Reading the edits to a minibinder for an Anaerolinea response regulator

The target was a response regulator receiver protein from Anaerolinea, possibly a single domain of it: MTRILLIDDSRYARSTLKQALGEGYQYLEAADALSGLELYFLEKPELVILDLTMPGMNGLEMLAQLKAIEPAARVIVCSADVQEFSQQEALRLGAARFLAKPIAPEHLRTAVSEVLEREA

The starting design was a 79-residue minibinder: GPPIRPMPEALIREGIRIVIKMARYGVLPIKINSESIGRAALRLLRKKAAVERRRSGERLRVSREAVRRAAREVLREEQ

The site centred on a target helix bearing hydrophobic Leu34, Leu37, Phe41 and Leu42 and acidic Glu38 and Glu43, with Lys44 just beyond and Gln65 and Ile69 on a neighbouring helix. Two binder helices and the loop between them covered it. All structures and outcomes here were predicted by a model and remain unverified by experiment.

Each variant was built on the incumbent, the best design so far, and compared with it; its edits were kept only if it became the new incumbent. Edited residues are always the binder's, and the residues they touch are the target's.

The first edit, Arg39Glu, replaced a second-helix residue with no steady target contact. Next to the starting design, the variant was predicted to bind better, and it became the incumbent. Glu39 made no steady contact either, although binder Tyr25 gained target Glu61 and binder Val27 gained target Ala33. Any benefit of the charge reversal was presumably indirect.

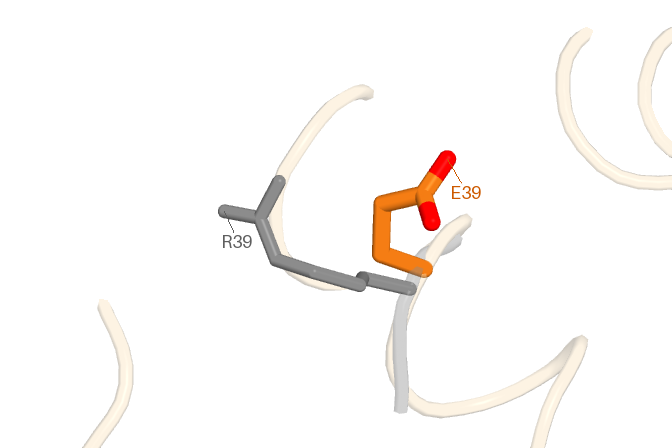
Arg39Glu, with the old side chain gray and the new one orange; target residues, blue in these close-ups, are too distant to appear here. Each close-up shows one of several predicted models, with close polar atoms joined by dashes; the description keeps to bonds found in a majority of the models.

Tyr25Met/Leu44Tyr/Arg54Lys changed residues that lay against target Glu61 and Gln65, covered Glu38, Phe41 and Leu42, and grazed Glu43, respectively. The predicted call was much reduced binding. Met25 reached Gln65 and Ile69, but Tyr44 missed Phe41, as did binder Leu11 and Glu14. Uncovering that ring may have been costly, though no single edit could be blamed.

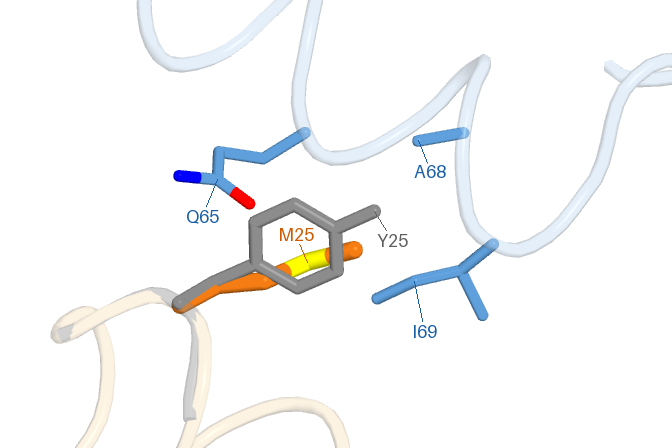
Tyr25Met near target Gln65, Ala68 and Ile69, with the old binder laid onto the new pose.

In Ile18Tyr/Asn33Thr/Ser34Ala, only first-helix Ile18 had touched the target, at Phe41 and Ile69. Per the model, binding moved sharply upward, and this became the incumbent. Tyr18 kept both partners, added Leu37 and Glu70, and hydrogen-bonded to the Leu37 backbone, while Thr33 and Ala34 made no steady contact. A ring bridging both target helices was a plausible cause, although this variant alone could not establish it.

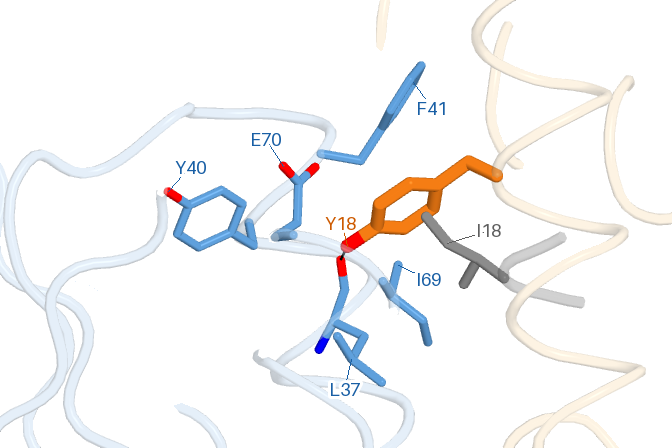
Ile18Tyr among target Leu37, Tyr40, Phe41, Ile69 and Glu70.

Glu14Lys reversed a first-helix charge that paired with target Lys44, on a side chain resting against Phe41. The modelled interface bound about the same. Lys14 lost the salt bridge but still leaned on Phe41, suggesting that the charge pair contributed little.

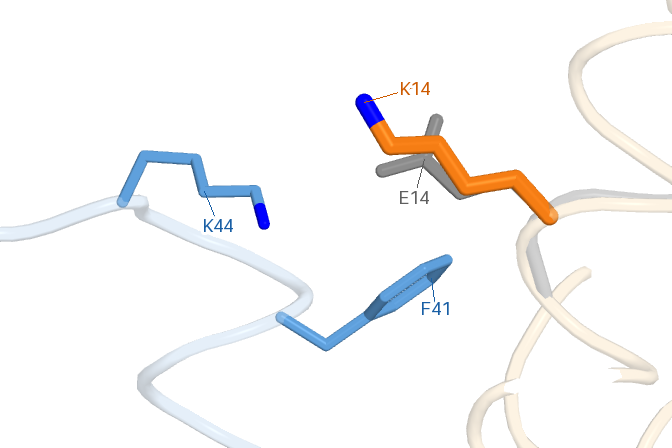
Glu14Lys beside target Phe41 and Lys44.

Met22Leu/Leu28Lys/Leu44Tyr altered a methionine brushing target Leu34, Leu37 and Ile69, a loop leucine on Leu34, and the leucine over Glu38, Phe41 and Leu42. The computed effect on binding was strongly unfavorable. Tyr44 hydrogen-bonded to the Phe41 backbone, but Lys28 left Leu34 and binder Tyr18 lost its hold on Leu37. The new bond apparently could not offset the lost packing.

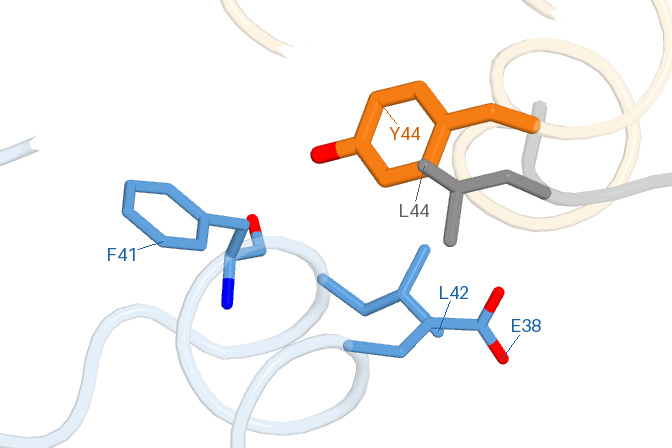
Leu44Tyr beside target Glu38, Phe41 and Leu42.

Tyr18Leu came next, at the residue spanning target Leu37, Phe41, Ile69 and Glu70. Predicted engagement with the target faded markedly. Leu18 retained only Phe41 and Ile69. Leucine is shorter and has no hydroxyl, so this lone edit pointed to tyrosine's reach, its hydrogen bond, or both.

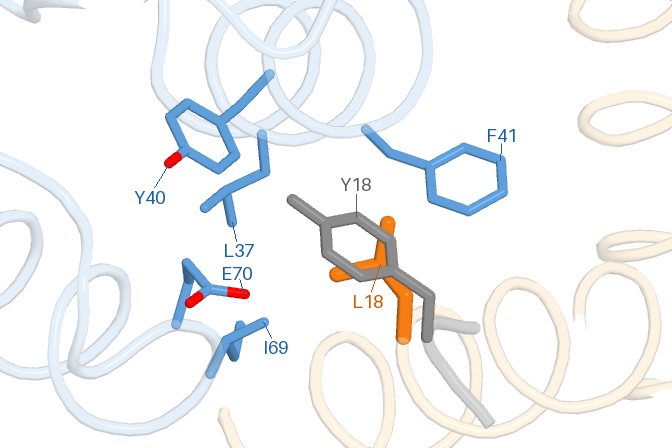
Tyr18Leu among target Leu37, Tyr40, Phe41, Ile69 and Glu70.

Glu14Ile/Leu45Tyr/Val51Gln replaced two residues on target Phe41, the first also paired with Lys44, and a valine against Glu43. Next to the incumbent, it was predicted to bind far worse. Ile14 and Tyr45 still touched Phe41, and Gln51 hydrogen-bonded to Glu43, but binder Lys47 and Lys48 lost contacts with target Leu42 and Phe41. The bulkier Tyr45 may have displaced the second helix.

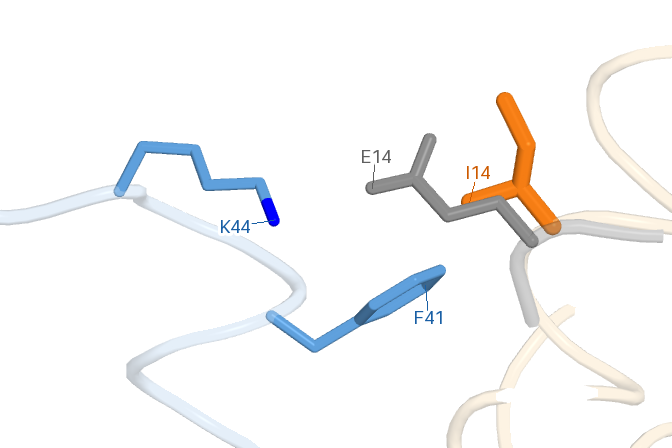
Glu14Ile beside target Phe41 and Lys44.

Lys48Tyr exchanged a second-helix lysine that lay across target Phe41 and Leu42 and hydrogen-bonded to the Leu42 backbone. The predicted call was essentially unchanged binding. Tyr48 kept the packing without the bond, so a ring could apparently stand in for lysine's long hydrocarbon stem.

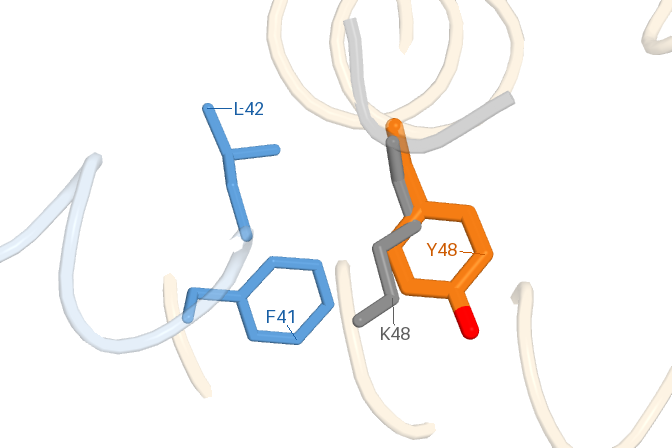
Lys48Tyr against target Phe41 and Leu42.

Arg54Tyr, farther along that helix, replaced a salt-bridge partner of target Glu43. Modelled binding moved neither up nor down appreciably. Tyr54 had no steady contact, so the bridge seemed dispensable, as exposed ion pairs often are when water competes for both charges.

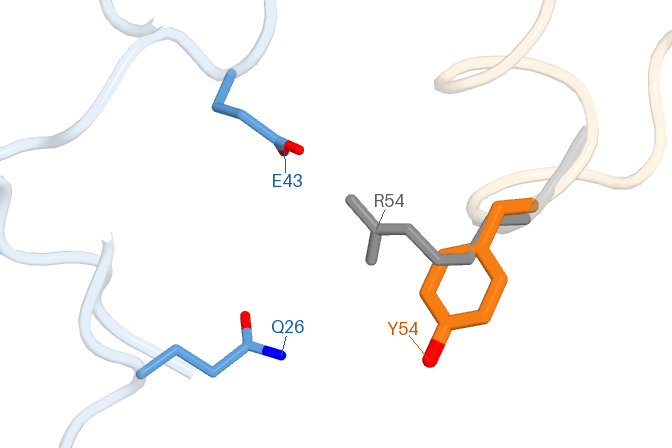
Arg54Tyr near target Gln26 and Glu43.

Tyr18Met/Met22Val/Arg54Ser changed the tyrosine bridging the target helices, the lightly touching methionine and the arginine paired with Glu43. The computed interface bound far worse. Met18 reached Leu37 and Ile69 but lost Phe41, Glu70 and the hydrogen bond; Val22 made only faint contact and Ser54 nothing steady. Given the earlier single edits, position 18 was the leading suspect.

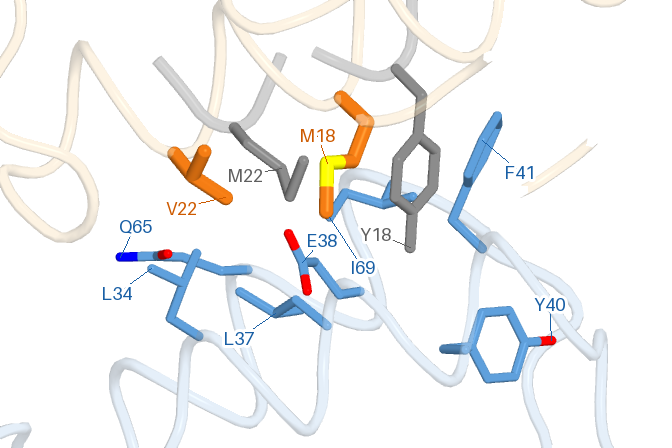
Tyr18Met/Met22Val near target Leu34, Leu37, Phe41 and Ile69.

Tyr18Ile restored the starting residue in place of the tyrosine bonded to target Leu37, leaving Thr33 and Ala34 intact. The predicted effect on binding was strongly unfavorable. Ile18 touched only Phe41 and Ile69, and binder Lys21 and Tyr25 lost contacts on the target's Ile69 helix. This reversal isolated Tyr18 as a major contributor to the earlier gain.

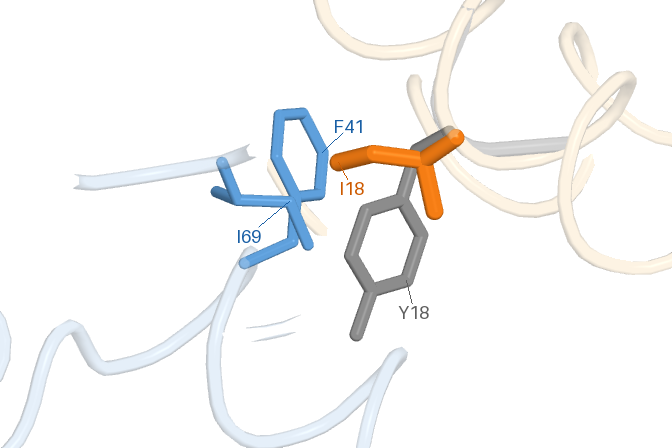
Tyr18Ile beside target Phe41 and Ile69, with the old binder laid onto the new pose.

Glu14Asn/Lys21Asn/Lys47Arg involved residues touching target Phe41 and Lys44, Ile69, and Glu38 and Leu42, respectively. Engagement was expected to remain steady. Asn14 hydrogen-bonded to Lys44, Asn21 still met Ile69, and Arg47 preserved the Glu38 salt bridge, so each seemingly filled its predecessor's role. Binder Tyr18 switched its hydrogen bond from target Leu37 to Glu70, suggesting that the partner could vary.

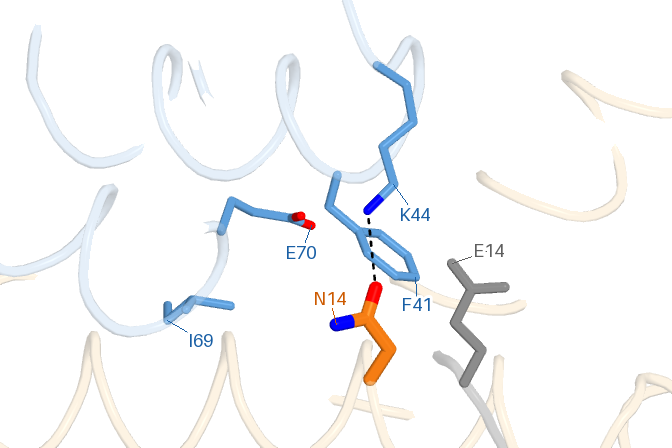
Glu14Asn with target Phe41, Lys44, Ile69 and Glu70.

Glu14Leu/Leu28Ile/Leu44Asn altered the partner of target Lys44, the loop contact with Leu34 and the leucine over Glu38, Phe41 and Leu42. Against the incumbent, it was predicted to bind far worse. The model could not place it reliably, leaving its contacts unknown. A small polar asparagine would plausibly suit the hydrophobic patch poorly.

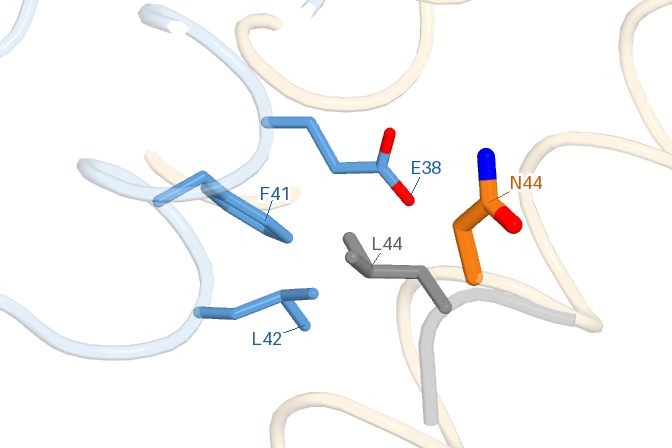
Leu44Asn with target Glu38, Phe41 and Leu42.

Leu28Ser/Lys47Phe/Lys48His replaced the leucine on target Leu34 and two lysines on Leu42, of which Lys47 also paired with Glu38. The predicted call was greatly reduced binding. Again no trustworthy arrangement emerged. Losing hydrophobic cover and a complementary charge together might have been too much.

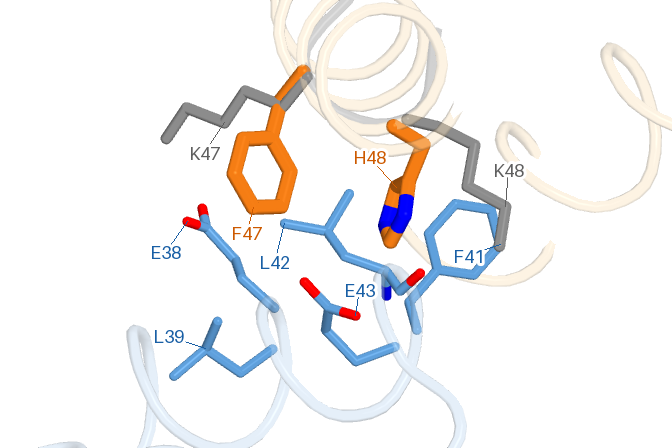
Lys47Phe/Lys48His near target Glu38, Phe41, Leu42 and Glu43, with the variant laid onto the earlier design's pose.

Leu44Phe changed only the second-helix leucine on target Glu38, Phe41 and Leu42. Per the model, binding moved steeply downward. Phe44 kept just Glu38, and binder Leu45 also came off target Phe41. Hydrophobicity alone was evidently insufficient: a rigid ring probably fitted badly here, consistent with both Leu44Tyr variants.

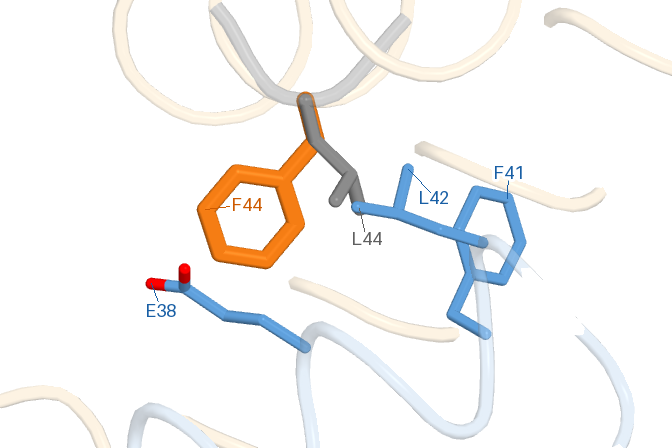
Leu44Phe beside target Glu38, Phe41 and Leu42.

Gly15Tyr/Tyr18Arg/Arg55Asn replaced a glycine grazing target Phe41, the bridging tyrosine, and an arginine paired with Glu43 near the like-charged Arg3. The modelled interface bound far worse, and its geometry was too uncertain to read. Crowding at position 15 or a charge amid the hydrophobic partners of position 18 could have been responsible.

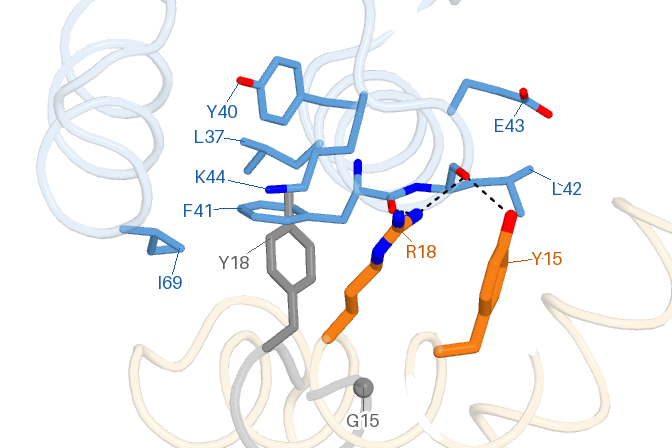
Gly15Tyr/Tyr18Arg near target Leu37, Tyr40, Phe41 and Ile69.

Tyr25Asn/Leu44Ile/Val51Arg changed a tyrosine on target Ala68 and Ile69, backbone-bonded to Gln65, along with the leucine over Phe41 and the valine on Glu43. The computed effect on binding was unfavorable. Asn25 lost Ala68, Ile44 kept all of leucine's partners, and Arg51 formed a salt bridge to Glu43 while binder Arg54 lost its own. Thinner packing may have mattered, but the contacts gave no clear explanation.

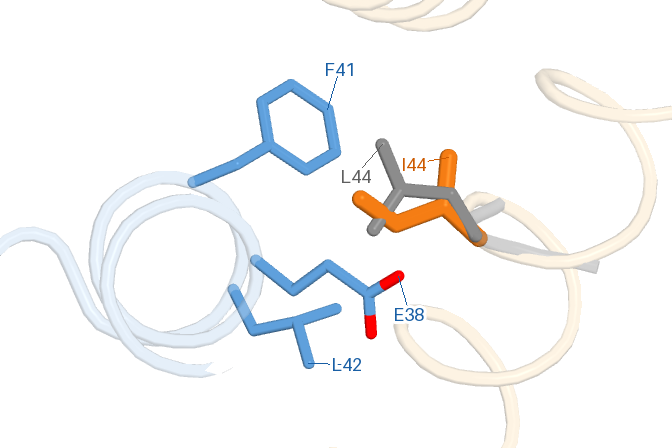
Leu44Ile beside target Glu38, Phe41 and Leu42.

Tyr18Phe/Tyr25Lys/Arg55Lys edited the tyrosine bonded to target Leu37, the tyrosine on Ala68 and Ile69, and the arginine paired with Glu43. Predicted engagement faded. Phe18 packed broadly but could not form the hydrogen bond, Lys25 touched only Gln65, and Lys55 lost the salt bridge. The drop was milder than with other replacements at 18, hinting that the ring itself helped, although the accompanying edits blurred the comparison.

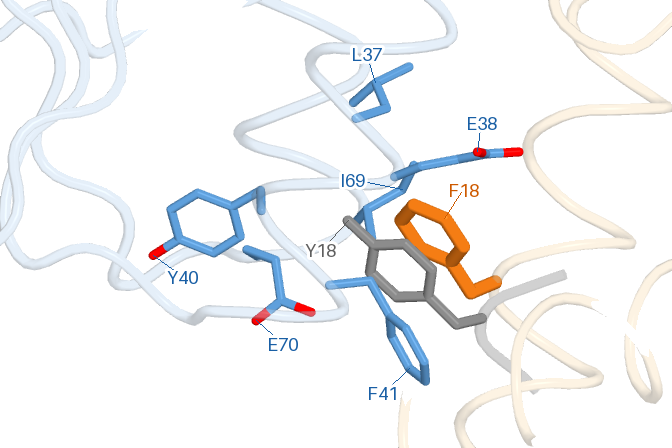
Tyr18Phe among target Leu37, Glu38, Phe41, Ile69 and Glu70.

The best design overall was thus Ile18Tyr/Asn33Thr/Ser34Ala/Arg39Glu, predicted to bind far better than the start, with a confidently modelled interface: GPPIRPMPEALIREGIRYVIKMARYGVLPIKITAESIGEAALRLLRKKAAVERRRSGERLRVSREAVRRAAREVLREEQ

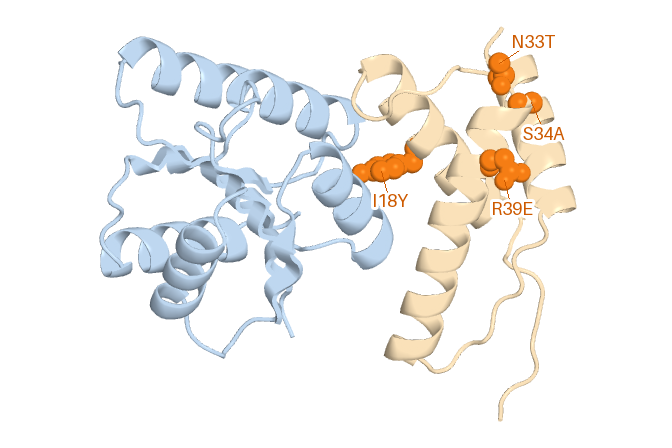
The final complex, target pale blue and binder pale orange, with side chains that differ from the start as orange spheres.

For this target, the predictions favored close-fitting cover of the hydrophobic surface around Phe41. Binder positions 18 and 44 carried the clearest evidence. Position 18 called for tyrosine, with a ring spanning target Leu37, Phe41 and Ile69 and a hydroxyl able to hydrogen-bond. Position 44 called for leucine against target Glu38, Phe41 and Leu42. Keeping binder Tyr25, Leu28, Leu45 and a positive residue at 47 also looked prudent, though these were only changed in combinations.

Positions 14, 48 and 54 tolerated substitutions that removed their polar bonds, and new polar bonds elsewhere did not rescue variants that lost packing. The predictions argued most clearly against aliphatic side chains at 18, aromatic ones at 44, and giving up hydrophobic fit for a peripheral polar contact.